Designing a minibinder for a Haladaptatus DUF7344 protein

A phenylalanine on a helix of the DUF7344 domain-containing protein from Haladaptatus offers its ring to a binder, with leucines nearby and acidic residues around them. Here a 67-residue minibinder meets that site with two helices. Every structure and every change in binding below comes from computation, not experiment.

The target: MLPFEFRDSPDSSNLDSVFETFSDDQRRQLLCHLSESSDGTATVDELRDVLDGDSRRTETRLRHVHLPHLESLSLVEYDERSETVRYRETPLLEELLDCCFEHRTPQA

The starting binder: NKPIKDLTPAERARSRRFARRGYKIFKKYGAGLSPKEFMKSAEKLMPFMKSLGDDYAALVLKELVAQ

The two are predicted to dock like this:
């Protein structure tokens, strides 16, 4: 690959990245909400409200920390024009979410 | 968080099942990793597991992976 190399790392890199994603409580809340959505999508405003509704600070972290992190790992697709986030299923992510749901109180 | 010593047998069994699911993830997605490499990555999840109030599951997973 050219000097710029994209996501051809072995499974160990993917595992570590998903574990890092799950280390943050807000990112877990975002993925949980998106995975429960009927079409796998939510707007940035909806996601901000999921993250306990704390206004400008939460939205700033969502836009500049969490969404870039999730998008860089192809766990979500983010359309800046519509400000819509779409969840991308992966087998590992689904297994971790299933484990978390078994031990967490479901949102409903 | 309930102390481990105060868990009922049913609660302990539930925590072991949760830990075994984590171990299955290690075996399924951790192929090619040494136990040391996997534990380094899994340490990122230990605060999360403790935040769920299940210190016993975290302990059991740590021991399963270290075998």
């Amino acid at each position: 690959m050219l000097p710029f190399e994209f996501r051809d790392s072995p499974d160990s890199s993917n595992l570590d990245s998903v574990f890092e994603t799950f280390s943050d409580d807000q990112r877990r809340q975002l993925l949980c909400h998106l995975s429960e959505s009927s079409d796998g999508t939510a707007t940035v405003d909806e996601l901000r409200d999921v993250l306990d509704g704390d206004s400008r600070r939460t939205e700033t972290r969502l836009r500049h920390v969490h969404l870039p992190h999730l998008e860089s790992l192809s766990l979500v697709e983010y359309d800046e024009r519509s400000e819509t986030v779409r969840y991308r299923e992966t087998p590992l992510l689904e297994e971790l979410l299933d484990c978390c749901f078994e031990h967490r109180t479901p949102q409903a | 968080n309930k102390p481990i010593k105060d868990l009922t047998p049913a609660e302990r069994a539930r925590s072991r099942r949760f830990a075994r699911r984590g171990y299955k993830i290690f075996k399924k997605y951790g192929a090619g990793l040494s136990p040391k490499e996997f534990m380094k990555s899994a340490e990122k999840l230990m605060p999360f597991m403790k935040s769920l109030g299940d210190d016993y599951a975290a302990l059991v997973l740590k021991e399963l992976v270290a075998q």

That phenylalanine is the target's F19, initially covered by F38, S41, A42, K44 and L45 on the binder's second helix. The binder's first helix follows the target from P91 to H103. Each mutant is made from, and compared with, the best binder so far, called the working design.

The binder carrying S41A is predicted to far outperform the starting design. On the second helix, serine hydrogen-bonds to target D16 and rests against D16 and F19, whereas alanine sits against target L15 and D16. The pose shifts: binder F26 reaches target F19, and binder F48 reaches target F22 and L96, while binder F38 leaves target L15 and F19, and binder K44 loses its salt bridge to target D16. A small nonpolar residue probably settles better on this greasy patch. S41A is carried forward.

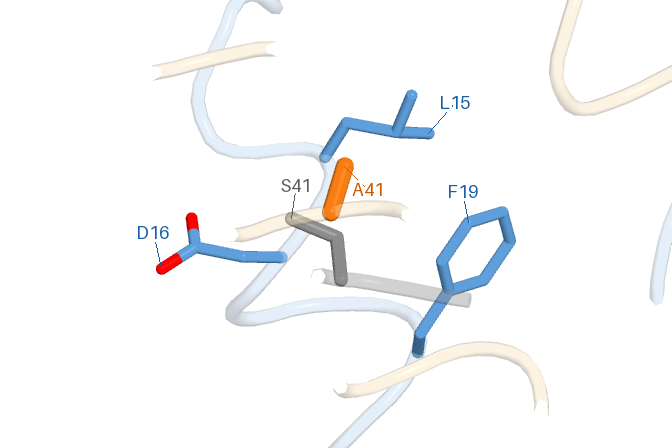
S41A beside target L15, D16 and F19, with the old side chain gray, the new one orange and target residues blue. In every panel, a dashed line is a polar contact in that particular model; the discussion ignores those that don't recur across predictions.

Next, R14E/F26R/Y29F versus the working design: the mutant is predicted to bind far more weakly. These first-helix positions normally supply R14's hydrogen bond to target H103, F26's packing against target L15 and F19, and Y29's hydrogen bond to target E95. The mutant has no reliable pose. Putting a charge against hydrophobic residues is one plausible cost, but the three effects cannot be separated.

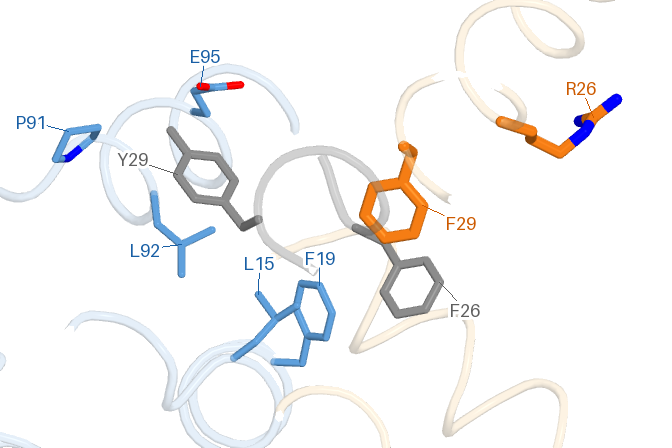
Y29F and F26R laid onto the earlier pose, near target L15, F19, L92 and E95.

Between the working design and F48N/S51N, the better predicted binder is the working design, by far. On its second helix, F48 nestles against target F22, L96 and C100, and S51 hydrogen-bonds to target R28 and the backbone of S23. The mutant cannot be placed with confidence. Asparagine probably replaces a large hydrophobic ring poorly, and may not reproduce serine's bonding geometry either.

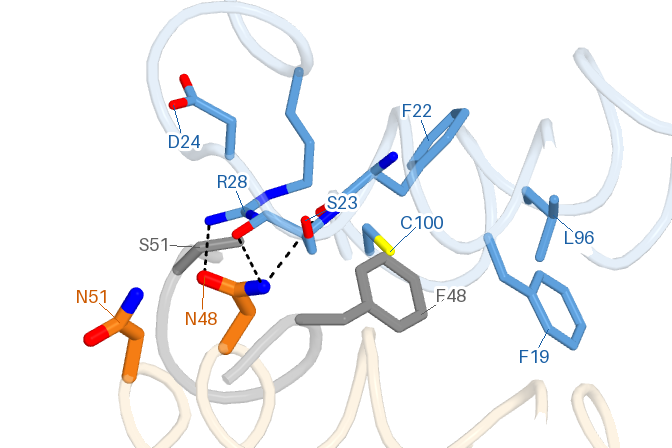
F48N and S51N with target F22, S23, R28, L96 and C100.

The computed effect of Y29L/L45H/L52I on binding is strongly unfavorable. Before mutation, Y29 lies against target L15, P91, L92 and E95, L45 against target F19, and L52 against target R28 and C100. No trustworthy arrangement emerges afterward. Losing the tyrosine and bringing a polar histidine to target F19 could both contribute.

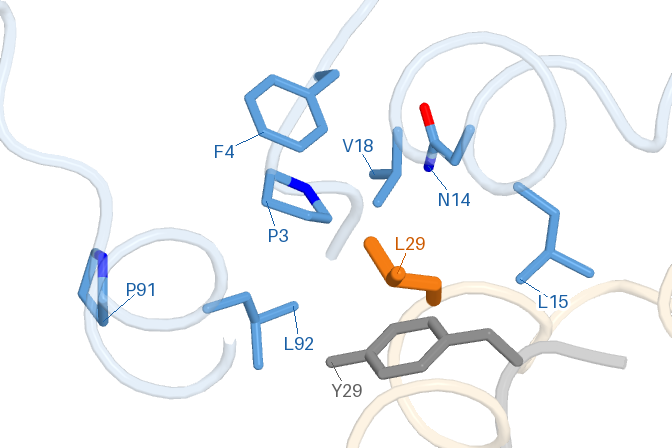
Y29L among target residues including L15, V18, P91 and L92.

With K28I/K44M/S51D, the binder is expected to fall far short of the working design. The mutations remove the lysines that form salt bridges, K28 with target E95 and K44 with target E20, and replace the serine that bonds to target S23 and R28. The new contacts are uncertain, but a less positive binder plausibly suits this acidic site less well.

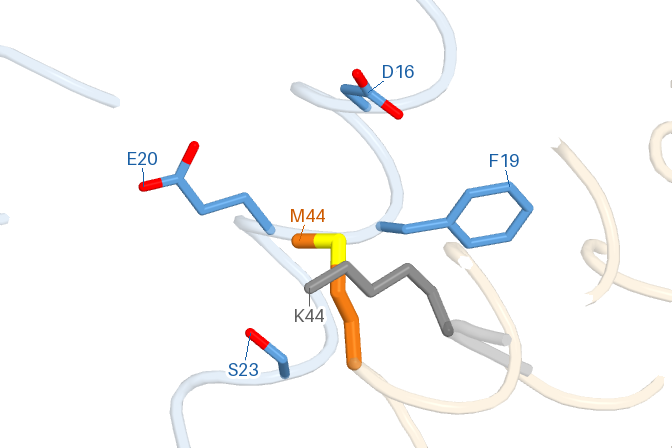
K44M near target D16, F19, E20 and S23.

Set F18S/G30N/L45P against the working design, and the mutant's modelled binding is much weaker. It gives up F18's ring against target C99 and H103, enlarges a glycine that only grazes target L15, and replaces the leucine on target F19. No dependable pose results. Proline may also disrupt the second helix, since it lacks the amide hydrogen a helix uses for backbone bonding.

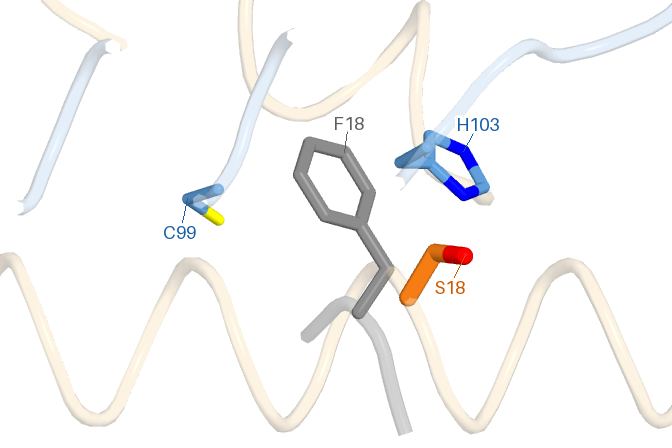
F18S laid onto the earlier pose, beside target C99 and H103.

Of the working design and G30L, the predictions strongly prefer the working design. G30, on the first helix, just brushes target L15, and the leucine mutant has no convincing placement. More hydrophobic surface might seem welcome beside a leucine, but there may simply be no room for a side chain.

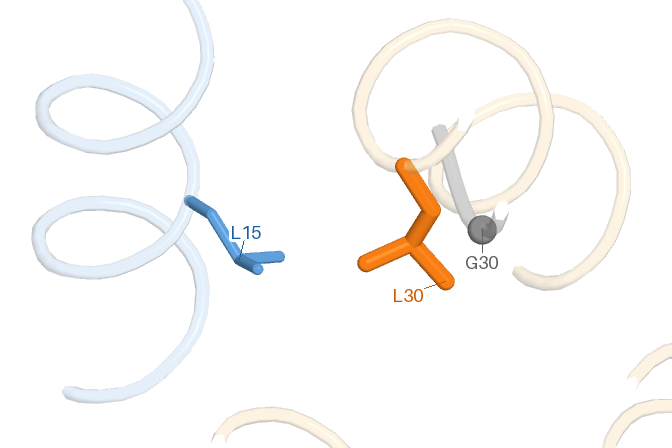
G30L next to target L15.

For R14L, the predicted effect on binding is a large loss. R14 lies along target H103 and hydrogen-bonds to it, at one end of the interface. Leucine's side chain cannot make that bond, and the mutant's pose is unresolved. This single mutation suggests that arginine's reach and polar tip matter here.

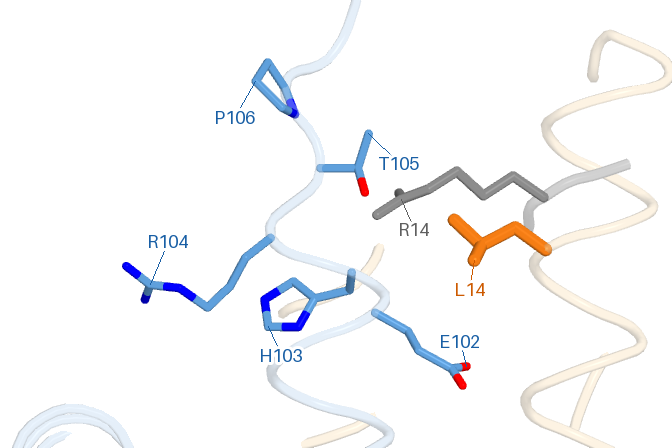
R14L with the target stretch from E102 to P106.

The I25L/K28R/Y29V mutant is computed to trail the working design by a wide margin. The original residues gather around target E95: I25 touches it and target L96, K28 forms a salt bridge, and Y29 adds a hydrogen bond. Their replacements cannot be positioned reliably. Tyrosine to valine is the biggest chemical change, though the two milder swaps may also cost something.

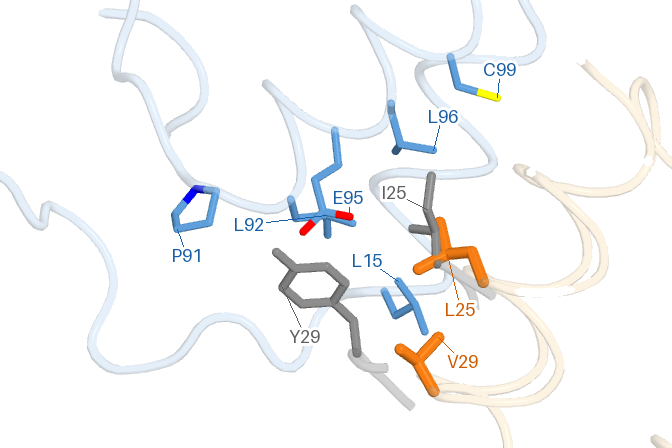
Y29V and I25L laid onto the earlier pose, near target L15, L92, E95 and L96.

So, Y29S versus the working design: the mutant is predicted to bind far more weakly. Tyrosine spans target L15, P91 and L92 while hydrogen-bonding to target E95, and with serine no clear binding mode emerges. A hydroxyl alone appears insufficient, probably because the ring provides both packing surface and reach.

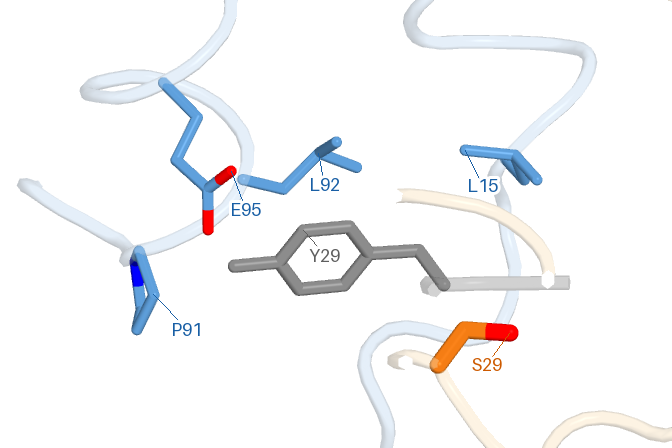
Y29S laid onto the earlier pose, with target L15, P91, L92 and E95.

Between the working design and R21H/L52G, the working design is much the better modelled binder. Histidine keeps R21's contact with target C99 but loses its salt bridge to target E102, and glycine gives up L52's packing against target R28 and C100. The pose shifts, bringing binder K24 to target E95 and binder F38 back to target L15 and F19. That seems not to offset further losses: F18 leaves target H103, F26 leaves target F19, and Y29 stops hydrogen-bonding to target E95.

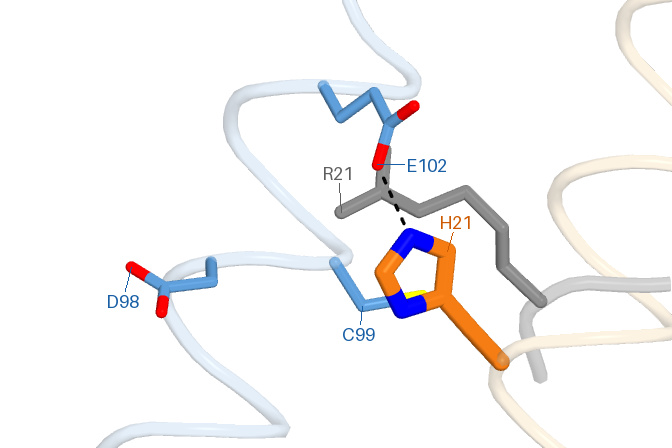
R21H beside target D98, C99 and E102.

The expected effect of R21A/L52M on binding is strongly unfavorable. Alanine loses the salt bridge to target E102 and scarcely reaches target C99, while methionine, unlike the leucine it replaces, finds no stable contact. Binder Y29 also slips off target L15, and binder F48 off target L96. The missing arginine is a plausible cause, though this pair alone cannot establish it.

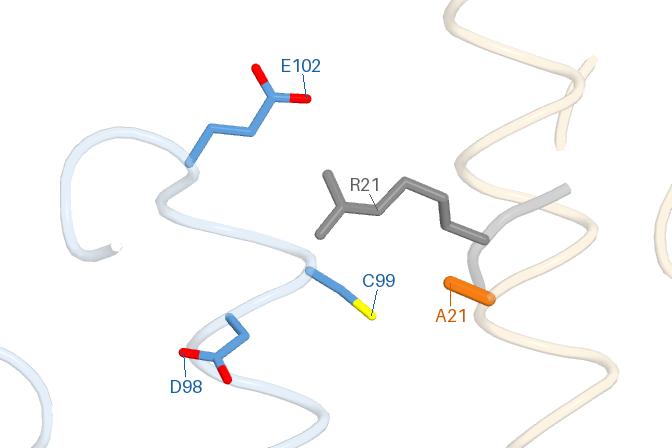
R21A beside target D98, C99 and E102.

Carrying E37Q/L52M, the binder is predicted to outperform the working design. Position 37, on the second helix, makes no lasting target contact either way. Methionine keeps leucine's contacts with target R28 and C100 and extends to H103 and R104, while binder K44 gains contact with target F19. The longer, flexible side chain is the likely benefit, which also points toward R21A as the previous mutant's problem. Both mutations join the working design.

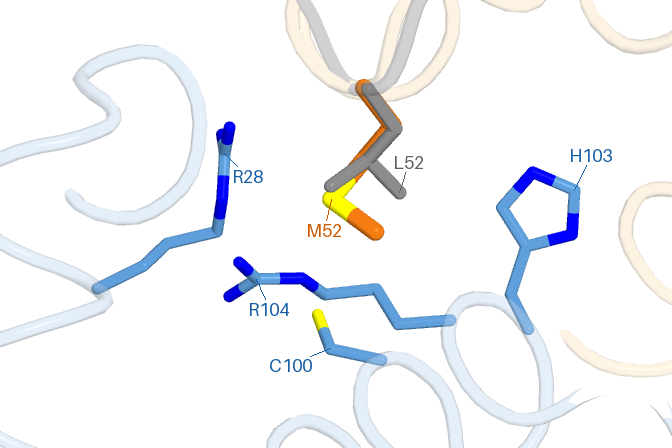
L52M with target R28, C100, H103 and R104.

Now K44N versus the working design: the two are predicted to bind about equally. Lysine's salt bridge to target E20 gives way to a hydrogen bond from asparagine to the backbone of target D16, and contact with target F19 remains. Binder F48 loses its backbone hydrogen bond to target S23. The exchanges appear to balance, and the working design keeps K44.

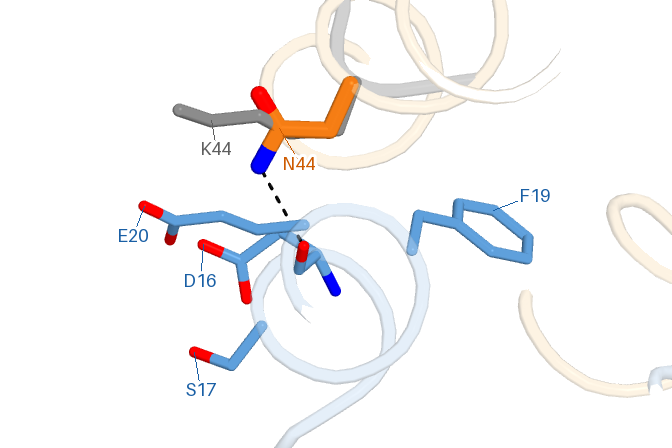
K44N near target D16, S17, F19 and E20.

Of the working design and F18Y/K40E/M52I, the stronger computed binder is the working design, by a long way. Tyrosine keeps F18's contact with target H103 but not C99. K40's salt bridge to target D16 becomes a close meeting of negative charges, and isoleucine trades methionine's broad packing for a backbone hydrogen bond to target H103. Binder R21 also loses a salt bridge to target D98. Repulsion and reduced packing probably both contribute.

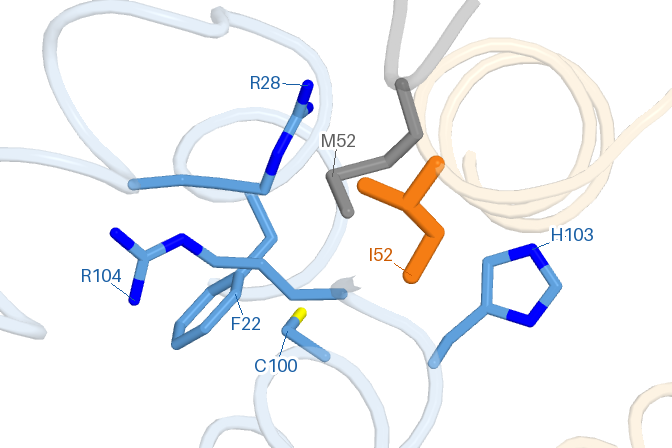
M52I with target F22, R28, C100, H103 and R104.

The modelled effect of I25H/P47F/F48E on binding is a steep decline. In the working design, I25 rests on target E95, L96 and C99, P47 skims target S23, and F48 lies against target F22, L96 and C100. The mutant has no credible pose. Polar replacements at 25 and 48 likely suit this hydrophobic surface poorly, while the part played by P47F is unclear.

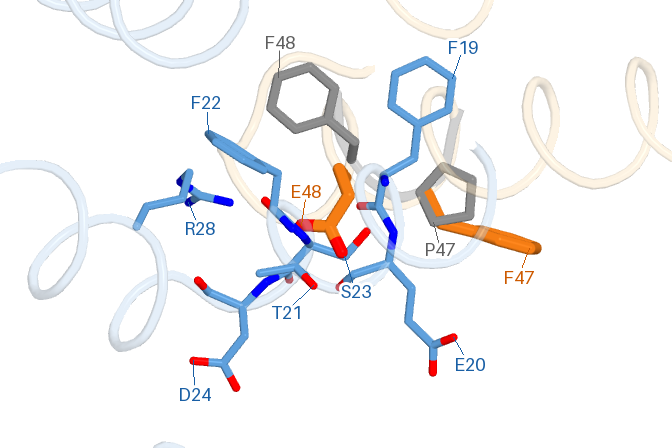
F48E and P47F laid onto the earlier pose, near target F19, F22, S23 and R28.

The binder with F26L/Q37E/K40R is predicted to outperform the working design. Leucine maintains F26's contact with target F19, arginine maintains K40's salt bridge to target D16, and position 37 returns to glutamate, still without a steady partner. Binder I25 gains contact with target F19, while binder F48 loses target L96 and its backbone bond to target S23. These mixed changes do not clearly explain the gain. All three mutations are kept.

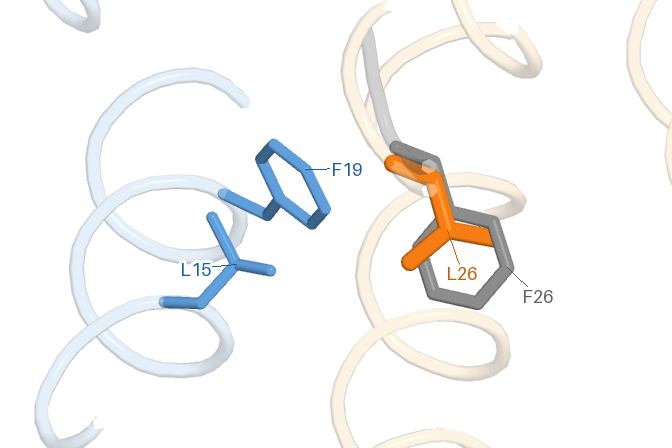
F26L beside target L15 and F19.

The best design overall differs from the start by F26L/K40R/S41A/L52M. It is predicted to bind far better than the start, with a confidently modelled interface.

Its sequence: NKPIKDLTPAERARSRRFARRGYKILKKYGAGLSPKEFMRAAEKLMPFMKSMGDDYAALVLKELVAQ

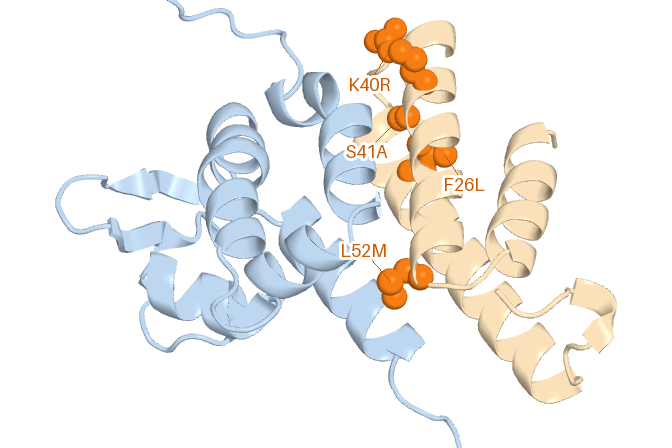
The final complex, with the target pale blue, the binder pale orange and side chains that differ from the start as orange spheres.

Against this target, the predictions favor a hydrophobic center. Binder I25, L26, A41 and L45 surround target F19, with alanine preferred to serine at 41. Binder F48 covers target F22 and C100, binder F18 covers target C99 and H103, and a flexible methionine at 52 reaches target R28, C100, H103 and R104 when R21 is retained. Single mutations support keeping arginine at 14, tyrosine at 29 and glycine at 30.

Around that center, the predictions favor positive side chains facing the target's acids: R21 at target D98 and E102, K28 at target E95, and arginine or lysine at 40 for target D16. Binder S51 supplies hydrogen bonds to target S23 and R28, and position 44 accepts lysine or asparagine. They disfavor bulk at 30, smaller residues at 29 and leucine at 14. On the less direct evidence of combined mutations, they also disfavor polar residues in the hydrophobic center, proline at 45, loss of R21 and a negative charge beside target D16.